# Binding a basic surface on a CRM domain-containing protein

A surface rich in lysine and arginine poses an awkward chemical problem. Its side chains are long, flexible and well solvated, so a binder must repay the cost of ordering them and displacing their water. The site studied here, on a CRM domain-containing protein, combined such helical residues with a short hydrophobic stretch of strand and adjoining loops. All structures and binding effects described below were computed, and none was measured.

Target sequence: MLTGKQKRFLRAEAHHLTPIFQVGKGGVNENMITQIKEALEVRELIKVAILQNNNDDKHQVAEDLAAGAGAELVQLIGHTVVLYKESRENKTIKLP

Starting binder, a 64-residue minibinder: SPEEAFAYYQERLLERAVARLERRAARGEISPEEAERLQDEADRRFEQDVEDFRRFLEEFFRQQ

In silico complex, binder last:
Amino acid sequence: MLTGKQKRFLRAEAHHLTPIFQVGKGGVNENMITQIKEALEVRELIKVAILQNNNDDKHQVAEDLAAGAGAELVQLIGHTVVLYKESRENKTIKLP
Amino acid sequence: SPEEAFAYYQERLLERAVARLERRAARGEISPEEAERLQDEADRRFEQDVEDFRRFLEEFFRQQ
């Protein structure tokens, strides 16, 4: 569980990130979750975009992504989800 | 988007509020424990304000 200070830090770190995954009308699936897990192991902090053709509840999509990847949901604003997970092999982000 | 702009603005206000609390604690004006409690309250207010604005936009555009 992230502290308030850690969330504030991660939100600031995430501002310059560009989404590397898009969730379309197919929604969240296992192949996407596998790719997200792999990306988090390398990057620890990523953005995912929910495309306009997705009709699911955005909060549910964000929660499904976080739960499926075993990641912390840092932010959901507009159509953008920010996820964090500490890497096993490639620890880079030093949380306050 | 208006939601993203509002959240960005509110985040800047939150950062300033947190910095003020940290300075007050450093000067001994409040305890570190009270500063943390007030920062947690500020975090909750930030989250509520962003969510309230999102709901306002949904209601406004639904009525169009």

In the starting model, binder helix 1 laid Glu3, Glu4 and Ala7 against the target's Ile77 and Gly78, and Leu14 and Val18 against its Arg8. The binder's Glu11 and Asp43 formed salt bridges with target Arg11 and Arg8, respectively. Every replacement was made in the binder, and each mutant was compared with the running best.

## Helix 2 and the basic face

The first mutant combined phenylalanine 46 to tryptophan with glutamate 51 to tyrosine, and predicted affinity was essentially unchanged. Trp46 still lay against target Arg11 and also reached Ile77, while Tyr51 rested on target His59, which the glutamate had only grazed. Binder Glu11 lost a hydrogen bond to target His15. The larger rings brought no net benefit and were not kept.

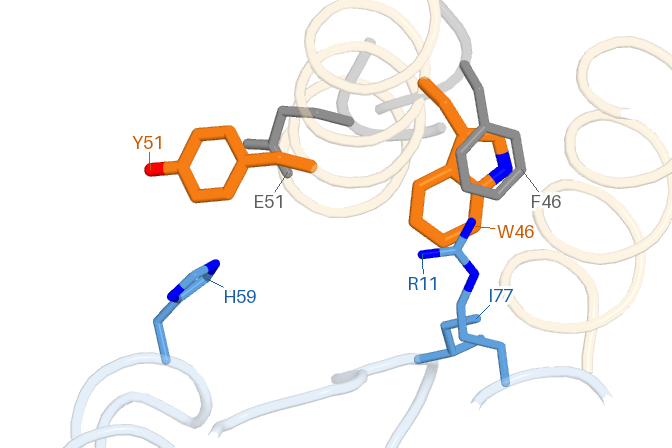
Phenylalanine 46 to tryptophan and glutamate 51 to tyrosine, with old side chains in gray, new ones in orange and target Arg11, His59 and Ile77 in blue. Here and below, any dashes link polar atoms that lie close in one sampled model; some don't hold up in repeat predictions, and the text doesn't count them.

Glutamate 11 to glutamine, together with phenylalanine 46 to lysine, was predicted to destabilize the complex. Both original residues had engaged target Arg11, and the mutant could not be placed reliably. Removing an acid and adding a base beside an arginine was plausibly unfavorable, although the two effects were not separated.

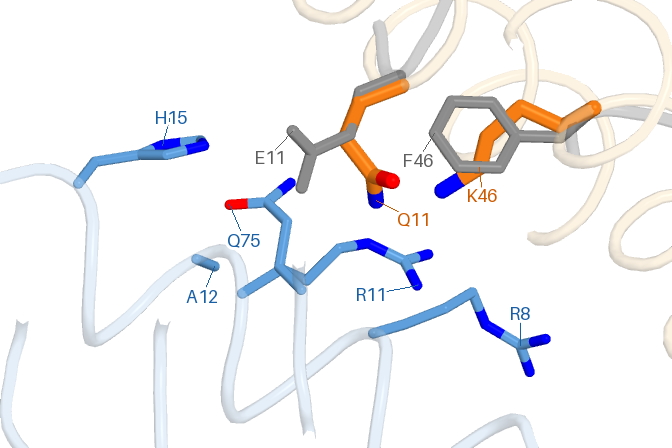
Glutamate 11 to glutamine and phenylalanine 46 to lysine, overlaid on the earlier pose near target Arg8, Arg11 and His15.

Glutamine 39 to arginine was inferior by the score. The glutamine had sat at the fringe of target Arg8, and the mutant again lacked a dependable binding mode, perhaps because the two arginines repelled each other.

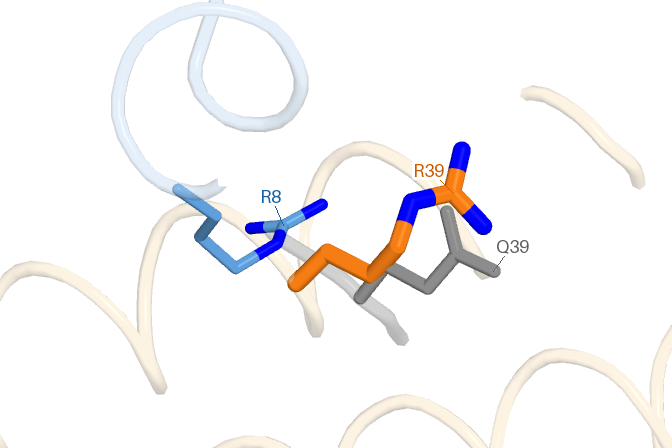
Glutamine 39 to arginine beside target Arg8.

With valine 50 to serine and glutamate 51 to aspartate, predicted affinity hardly moved. Their faint contacts with target Ile77 and His59 disappeared, suggesting that these had contributed little. The starting design remained the running best.

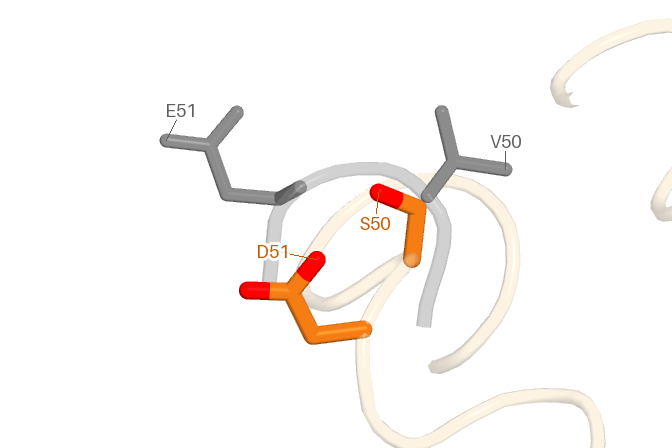
Valine 50 to serine and glutamate 51 to aspartate, with the old binder overlaid on the new pose and no target residue near enough to draw.

## The edge at Lys58 and His59

Arginine 12 to leucine and arginine 54 to serine gave a much higher predicted affinity. Position 12 had no persistent target contact in either form. Arg54 had leaned on target His59, whereas Ser54 hydrogen-bonded to target Lys58. Binder Glu11 lost its bond to His15 and settled against Arg11. Shedding two positive charges may have suited this basic site, but neither replacement could be credited alone. Both were carried forward.

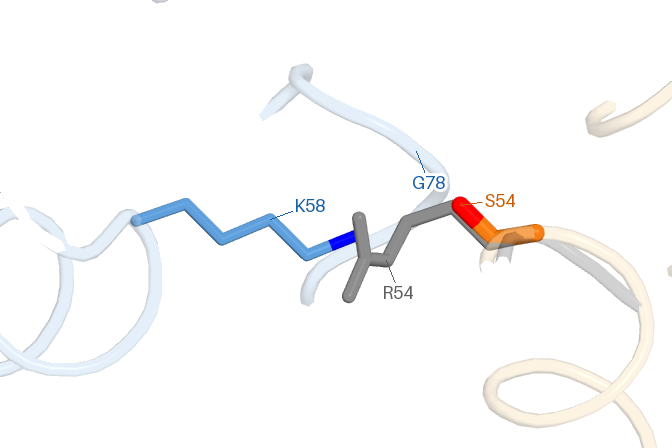
Arginine 54 to serine near target Lys58 and Gly78, with the old binder overlaid on the new pose.

Tyrosine 8 to serine, glutamate 47 to aspartate and glutamate 51 to leucine were together predicted to stabilize the complex. Asp47 formed a salt bridge with target Lys7, which the glutamate had scarcely reached. Ser8 gave up the tyrosine's contact with target His15, and Leu51 traded polar bonds to target Lys58 and His59 for packing on His59. Binder Glu3 meanwhile picked up a salt bridge to Lys58, contact with Ile77 and a hydrogen bond to the Gly78 backbone. The gain may thus have been partly indirect. This mutant became the running best.

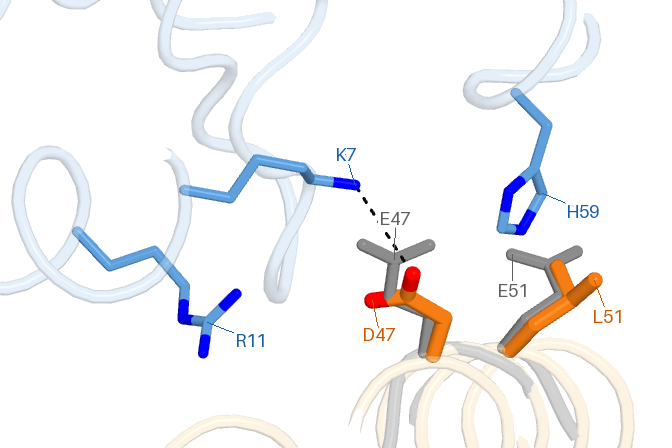
Glutamate 51 to leucine and glutamate 47 to aspartate near target Lys7, Arg11 and His59, with the old binder overlaid on the new pose.

## The surfaces at Ile77 and Gly4

A mutant carrying alanine 7 to tyrosine, glutamate 11 to glutamine and phenylalanine 46 to tyrosine was far inferior by the score. Both tyrosines kept their predecessors' partners, but Gln11 could only lie against target Arg11 without pairing charges. Binder Glu3 and Glu4 came away from Ile77, and Gln39 lost a hydrogen bond to target Arg8. Crowding at position 7 and the missing salt bridge were both possible causes.

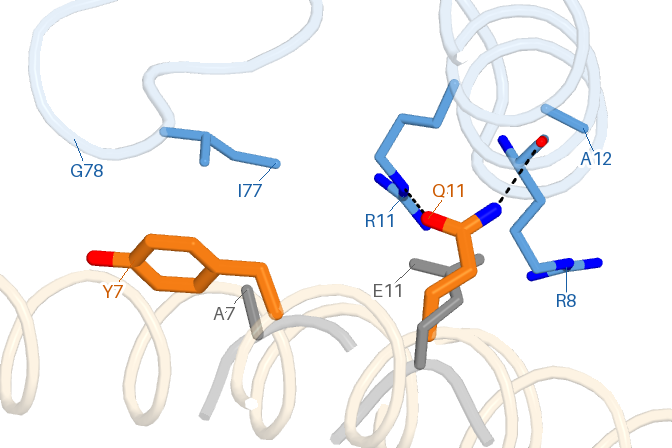
Glutamate 11 to glutamine and alanine 7 to tyrosine near target Arg11, Ile77 and Gly78.

Predicted affinity was higher after the single replacement of aspartate 40 to glutamate. The aspartate had made no lasting contact, whereas Glu40 hydrogen-bonded to the backbone of target Gly4, and binder Asp43 gained packing against Arg8. One extra methylene apparently supplied the reach, at no change in charge. Glu40 joined the running best.

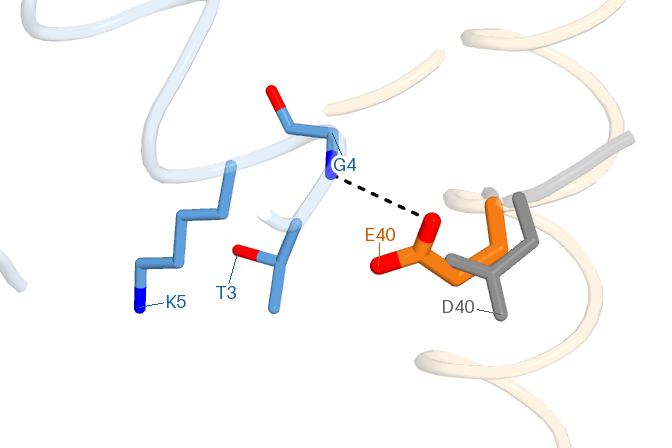
Aspartate 40 to glutamate beside target Thr3, Gly4 and Lys5.

Alanine 7 to glycine lowered predicted affinity. Without the methyl group, contact with target Ile77 nearly vanished. Binder Glu4 also left Ile77, Glu40 lost its backbone bond, and Glu11 exchanged its salt bridge for a hydrogen bond to target Gln75. The alanine probably provided both a close fit and helical stability, and it was retained.

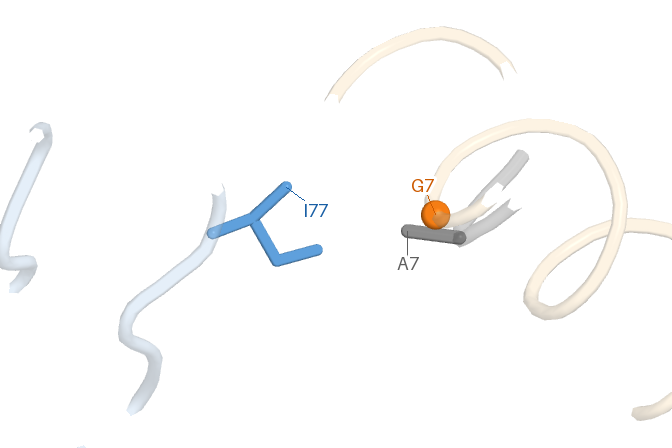
Alanine 7 to glycine beside target Ile77.

## The margins at Arg8 and Gly78

Proline 2 to leucine with glutamine 39 to glutamate was equivalent to the running best by the score and was not adopted. Position 2 stayed clear of the target, while the hydrogen bond from position 39 to target Arg8 became a salt bridge. An exposed ion pair may barely repay its desolvation.

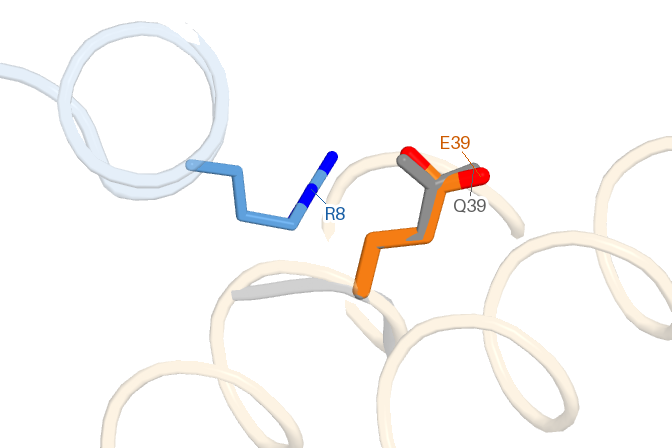
Glutamine 39 to glutamate beside target Arg8.

When glutamine 39 to glutamate was instead accompanied by alanine 42 to leucine and glutamine 48 to arginine, the mutant was predicted to destabilize the complex severely. The binder shifted, Glu39 only brushed target Arg8, and the bonds to the target's Gly4 and Gly78 backbones were lost. Because Glu39 had just been tolerated, suspicion fell on the other replacements. Neither steadily touched the target, so their own contacts offered no explanation.

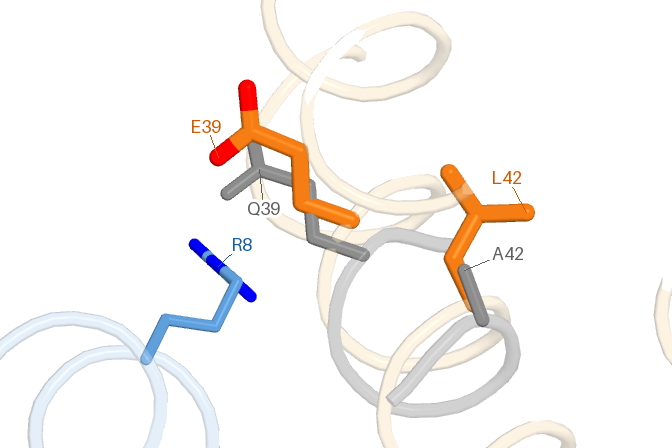
Glutamine 39 to glutamate and alanine 42 to leucine near target Arg8.

Glutamate 3 to tryptophan, aspartate 47 to glutamate and glutamate 58 to leucine gave a much lower predicted affinity. Trp3 lay on target Gly78 and His79 but lacked the glutamate's backbone hydrogen bond, and both salt bridges to target Lys58 disappeared. Glu47 paired with target Lys7 and Arg11, yet the binder moved and its Glu11 lost the bridge to Arg11. Hydrophobic contact seemed a poor substitute for the acids around Lys58.

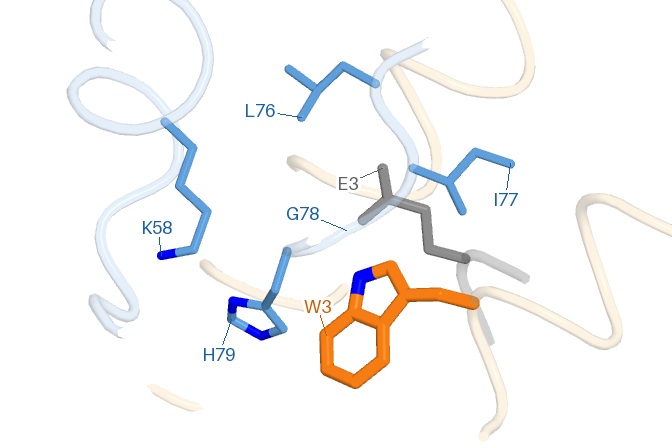
Glutamate 3 to tryptophan near target Lys58, Ile77, Gly78 and His79.

## The center at Arg8 and Arg11

Aspartate 43 to serine with leucine 51 to glutamate proved greatly inferior by the score. Asp43 had nestled against target Gly4 and Arg8 and paired with the arginine, whereas serine kept only a trace of the Gly4 contact. Binder Gln39 also released Arg8. Position 51 remained marginal to target His59, making position 43 the likelier cause.

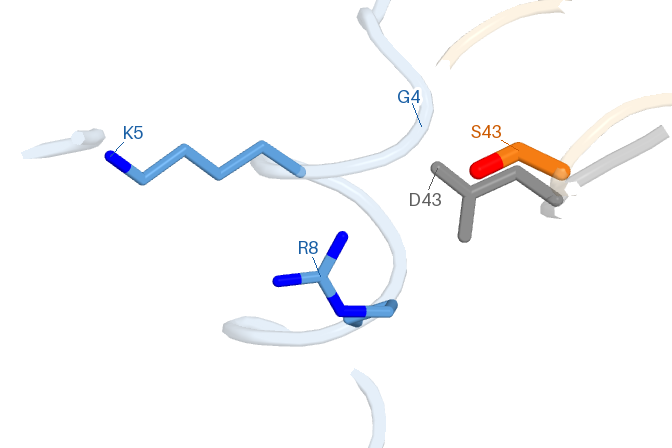
Aspartate 43 to serine near target Gly4, Lys5 and Arg8.

Aspartate 43 to glutamine alone was predicted to destabilize the complex strongly. The neutral amide still touched target Gly4, but positions 43 and 39 both lost their hold on Arg8 and the binder was displaced. This isolated the importance of Asp43, although charge and length had changed together.

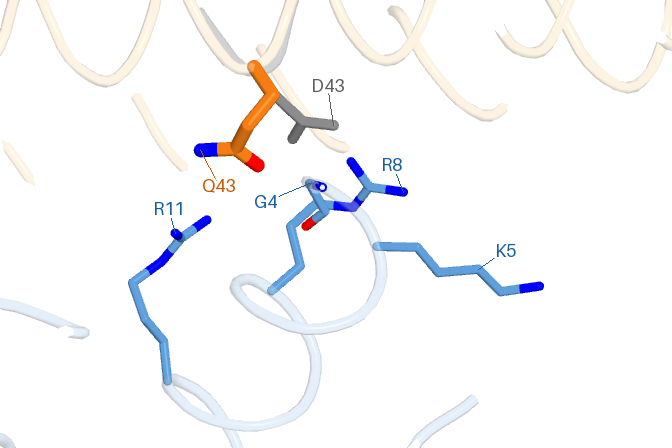
Aspartate 43 to glutamine near target Gly4, Arg8 and Arg11.

Predicted affinity was far lower for phenylalanine 46 to aspartate. The ring had packed against target Arg11, and without it no reliable complex emerged. Despite its complementary charge, aspartate presumably could not replace the broad surface that a ring offers an arginine.

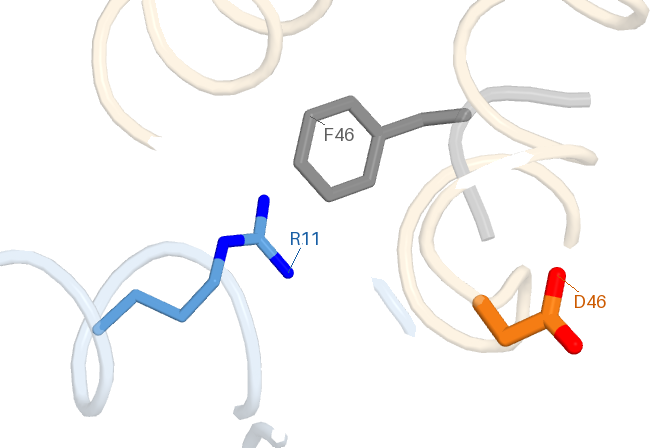
Phenylalanine 46 to aspartate, overlaid on the earlier pose beside target Arg11.

The combination of glutamate 4 to glutamine, glutamate 11 to asparagine and glutamate 58 to aspartate was also far inferior by the score. Gln4 stayed on target Ile77, but Asn11 fell almost out of reach of target Arg11. Asp58 hydrogen-bonded to target His59 instead of pairing with Lys58, and remained near the like charge of target Asp57. The two lost salt bridges probably mattered, in unknown proportions.

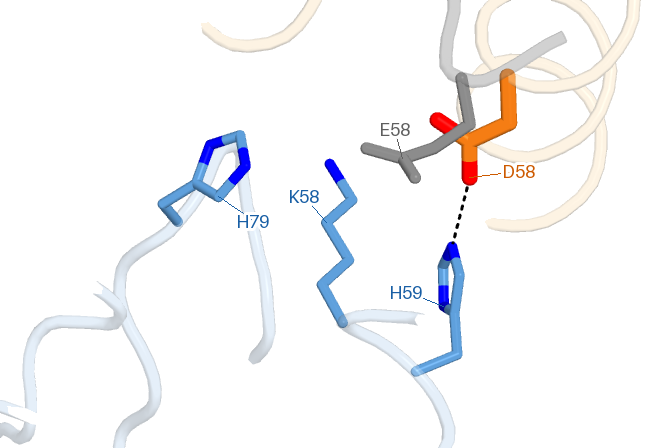
Glutamate 58 to aspartate near target Lys58, His59 and His79.

Glutamate 40 to serine with aspartate 43 to glutamate sharply lowered predicted affinity. Glu43 bridged both target Arg8 and Arg11, but Ser40 made no bond to the Gly4 backbone and binder Gln39 let go of Arg8. An additional ion pair did not rescue the mutant, and the longer acid may itself have disturbed the fit.

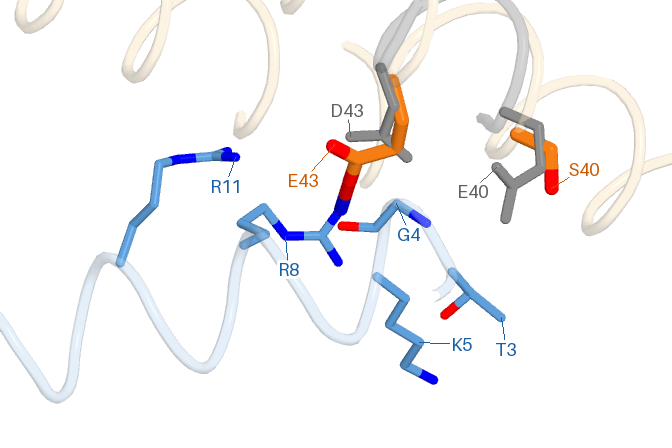
Aspartate 43 to glutamate and glutamate 40 to serine near target Gly4, Arg8 and Arg11.

## The flanks at His59 and Lys7

Leucine 51 to threonine was predicted to leave the stability of the complex about the same. Either side chain only skimmed target His59, consistent with a peripheral position, and leucine was kept.

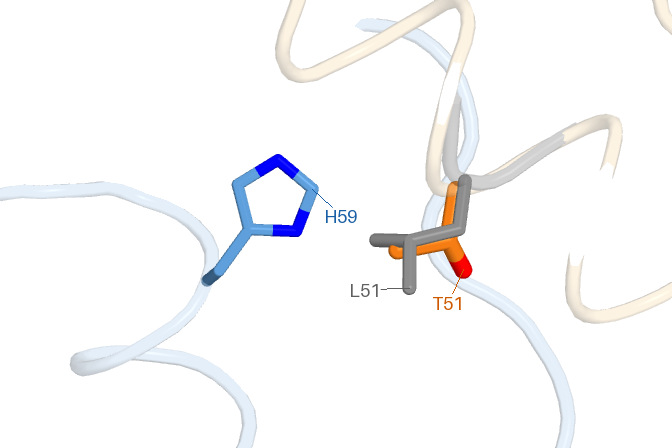
Leucine 51 to threonine beside target His59.

Aspartate 47 to glutamate was likewise level by the score and was not adopted. Both acids paired with target Lys7, whose flexibility presumably absorbed the difference in length. This suggested that Asp47 alone had not driven the earlier gain.

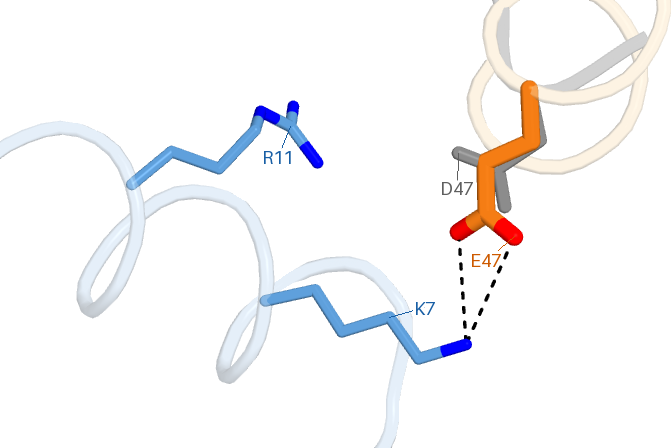
Aspartate 47 to glutamate near target Lys7 and Arg11.

## The complete interface

The best design overall was the mutant that introduced Glu40, which also carried Ser8, Leu12, Asp47, Leu51 and Ser54. Its predicted affinity was much higher than that of the starting binder, and its interface was modelled with confidence.

Final sequence: SPEEAFASYQELLLERAVARLERRAARGEISPEEAERLQEEADRRFDQDVLDFSRFLEEFFRQQ

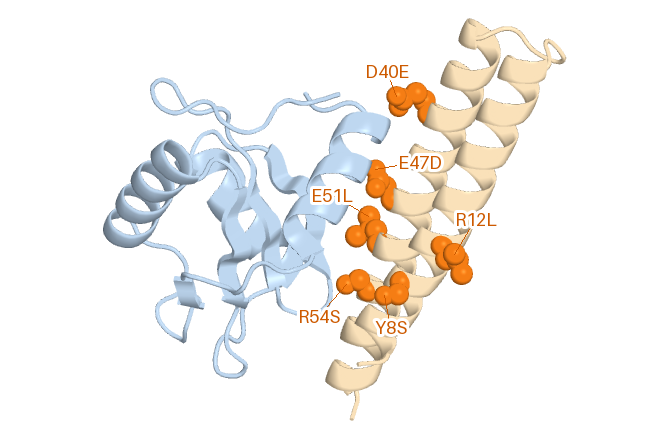
The final complex, with the target in pale blue, the binder in pale orange and side chains that differ from the start as orange spheres.

The predictions favored acids placed precisely around a few nonpolar contacts. At the center, they favored binder Asp43 against target Arg8, an aromatic ring at position 46 against target Arg11, and Glu40, long enough to reach the Gly4 backbone. Alanine at position 7 suited target Ile77. Binder Glu11, paired with Arg11, and Glu3 and Glu58, paired with Lys58, also appeared valuable, although they were only replaced in combinations. Serine 54 and leucine 12 were favored jointly over arginines. Position 47 accepted either acid opposite target Lys7, position 39 tolerated glutamine or glutamate, and position 51 was permissive.

The predictions disfavored added positive charge near the target's arginines, neutral substitutes for the paired acids, a charged residue at position 46, and glycine, or possibly a bulky ring, at position 7. New contacts were of little predicted value when established ones were lost in making them.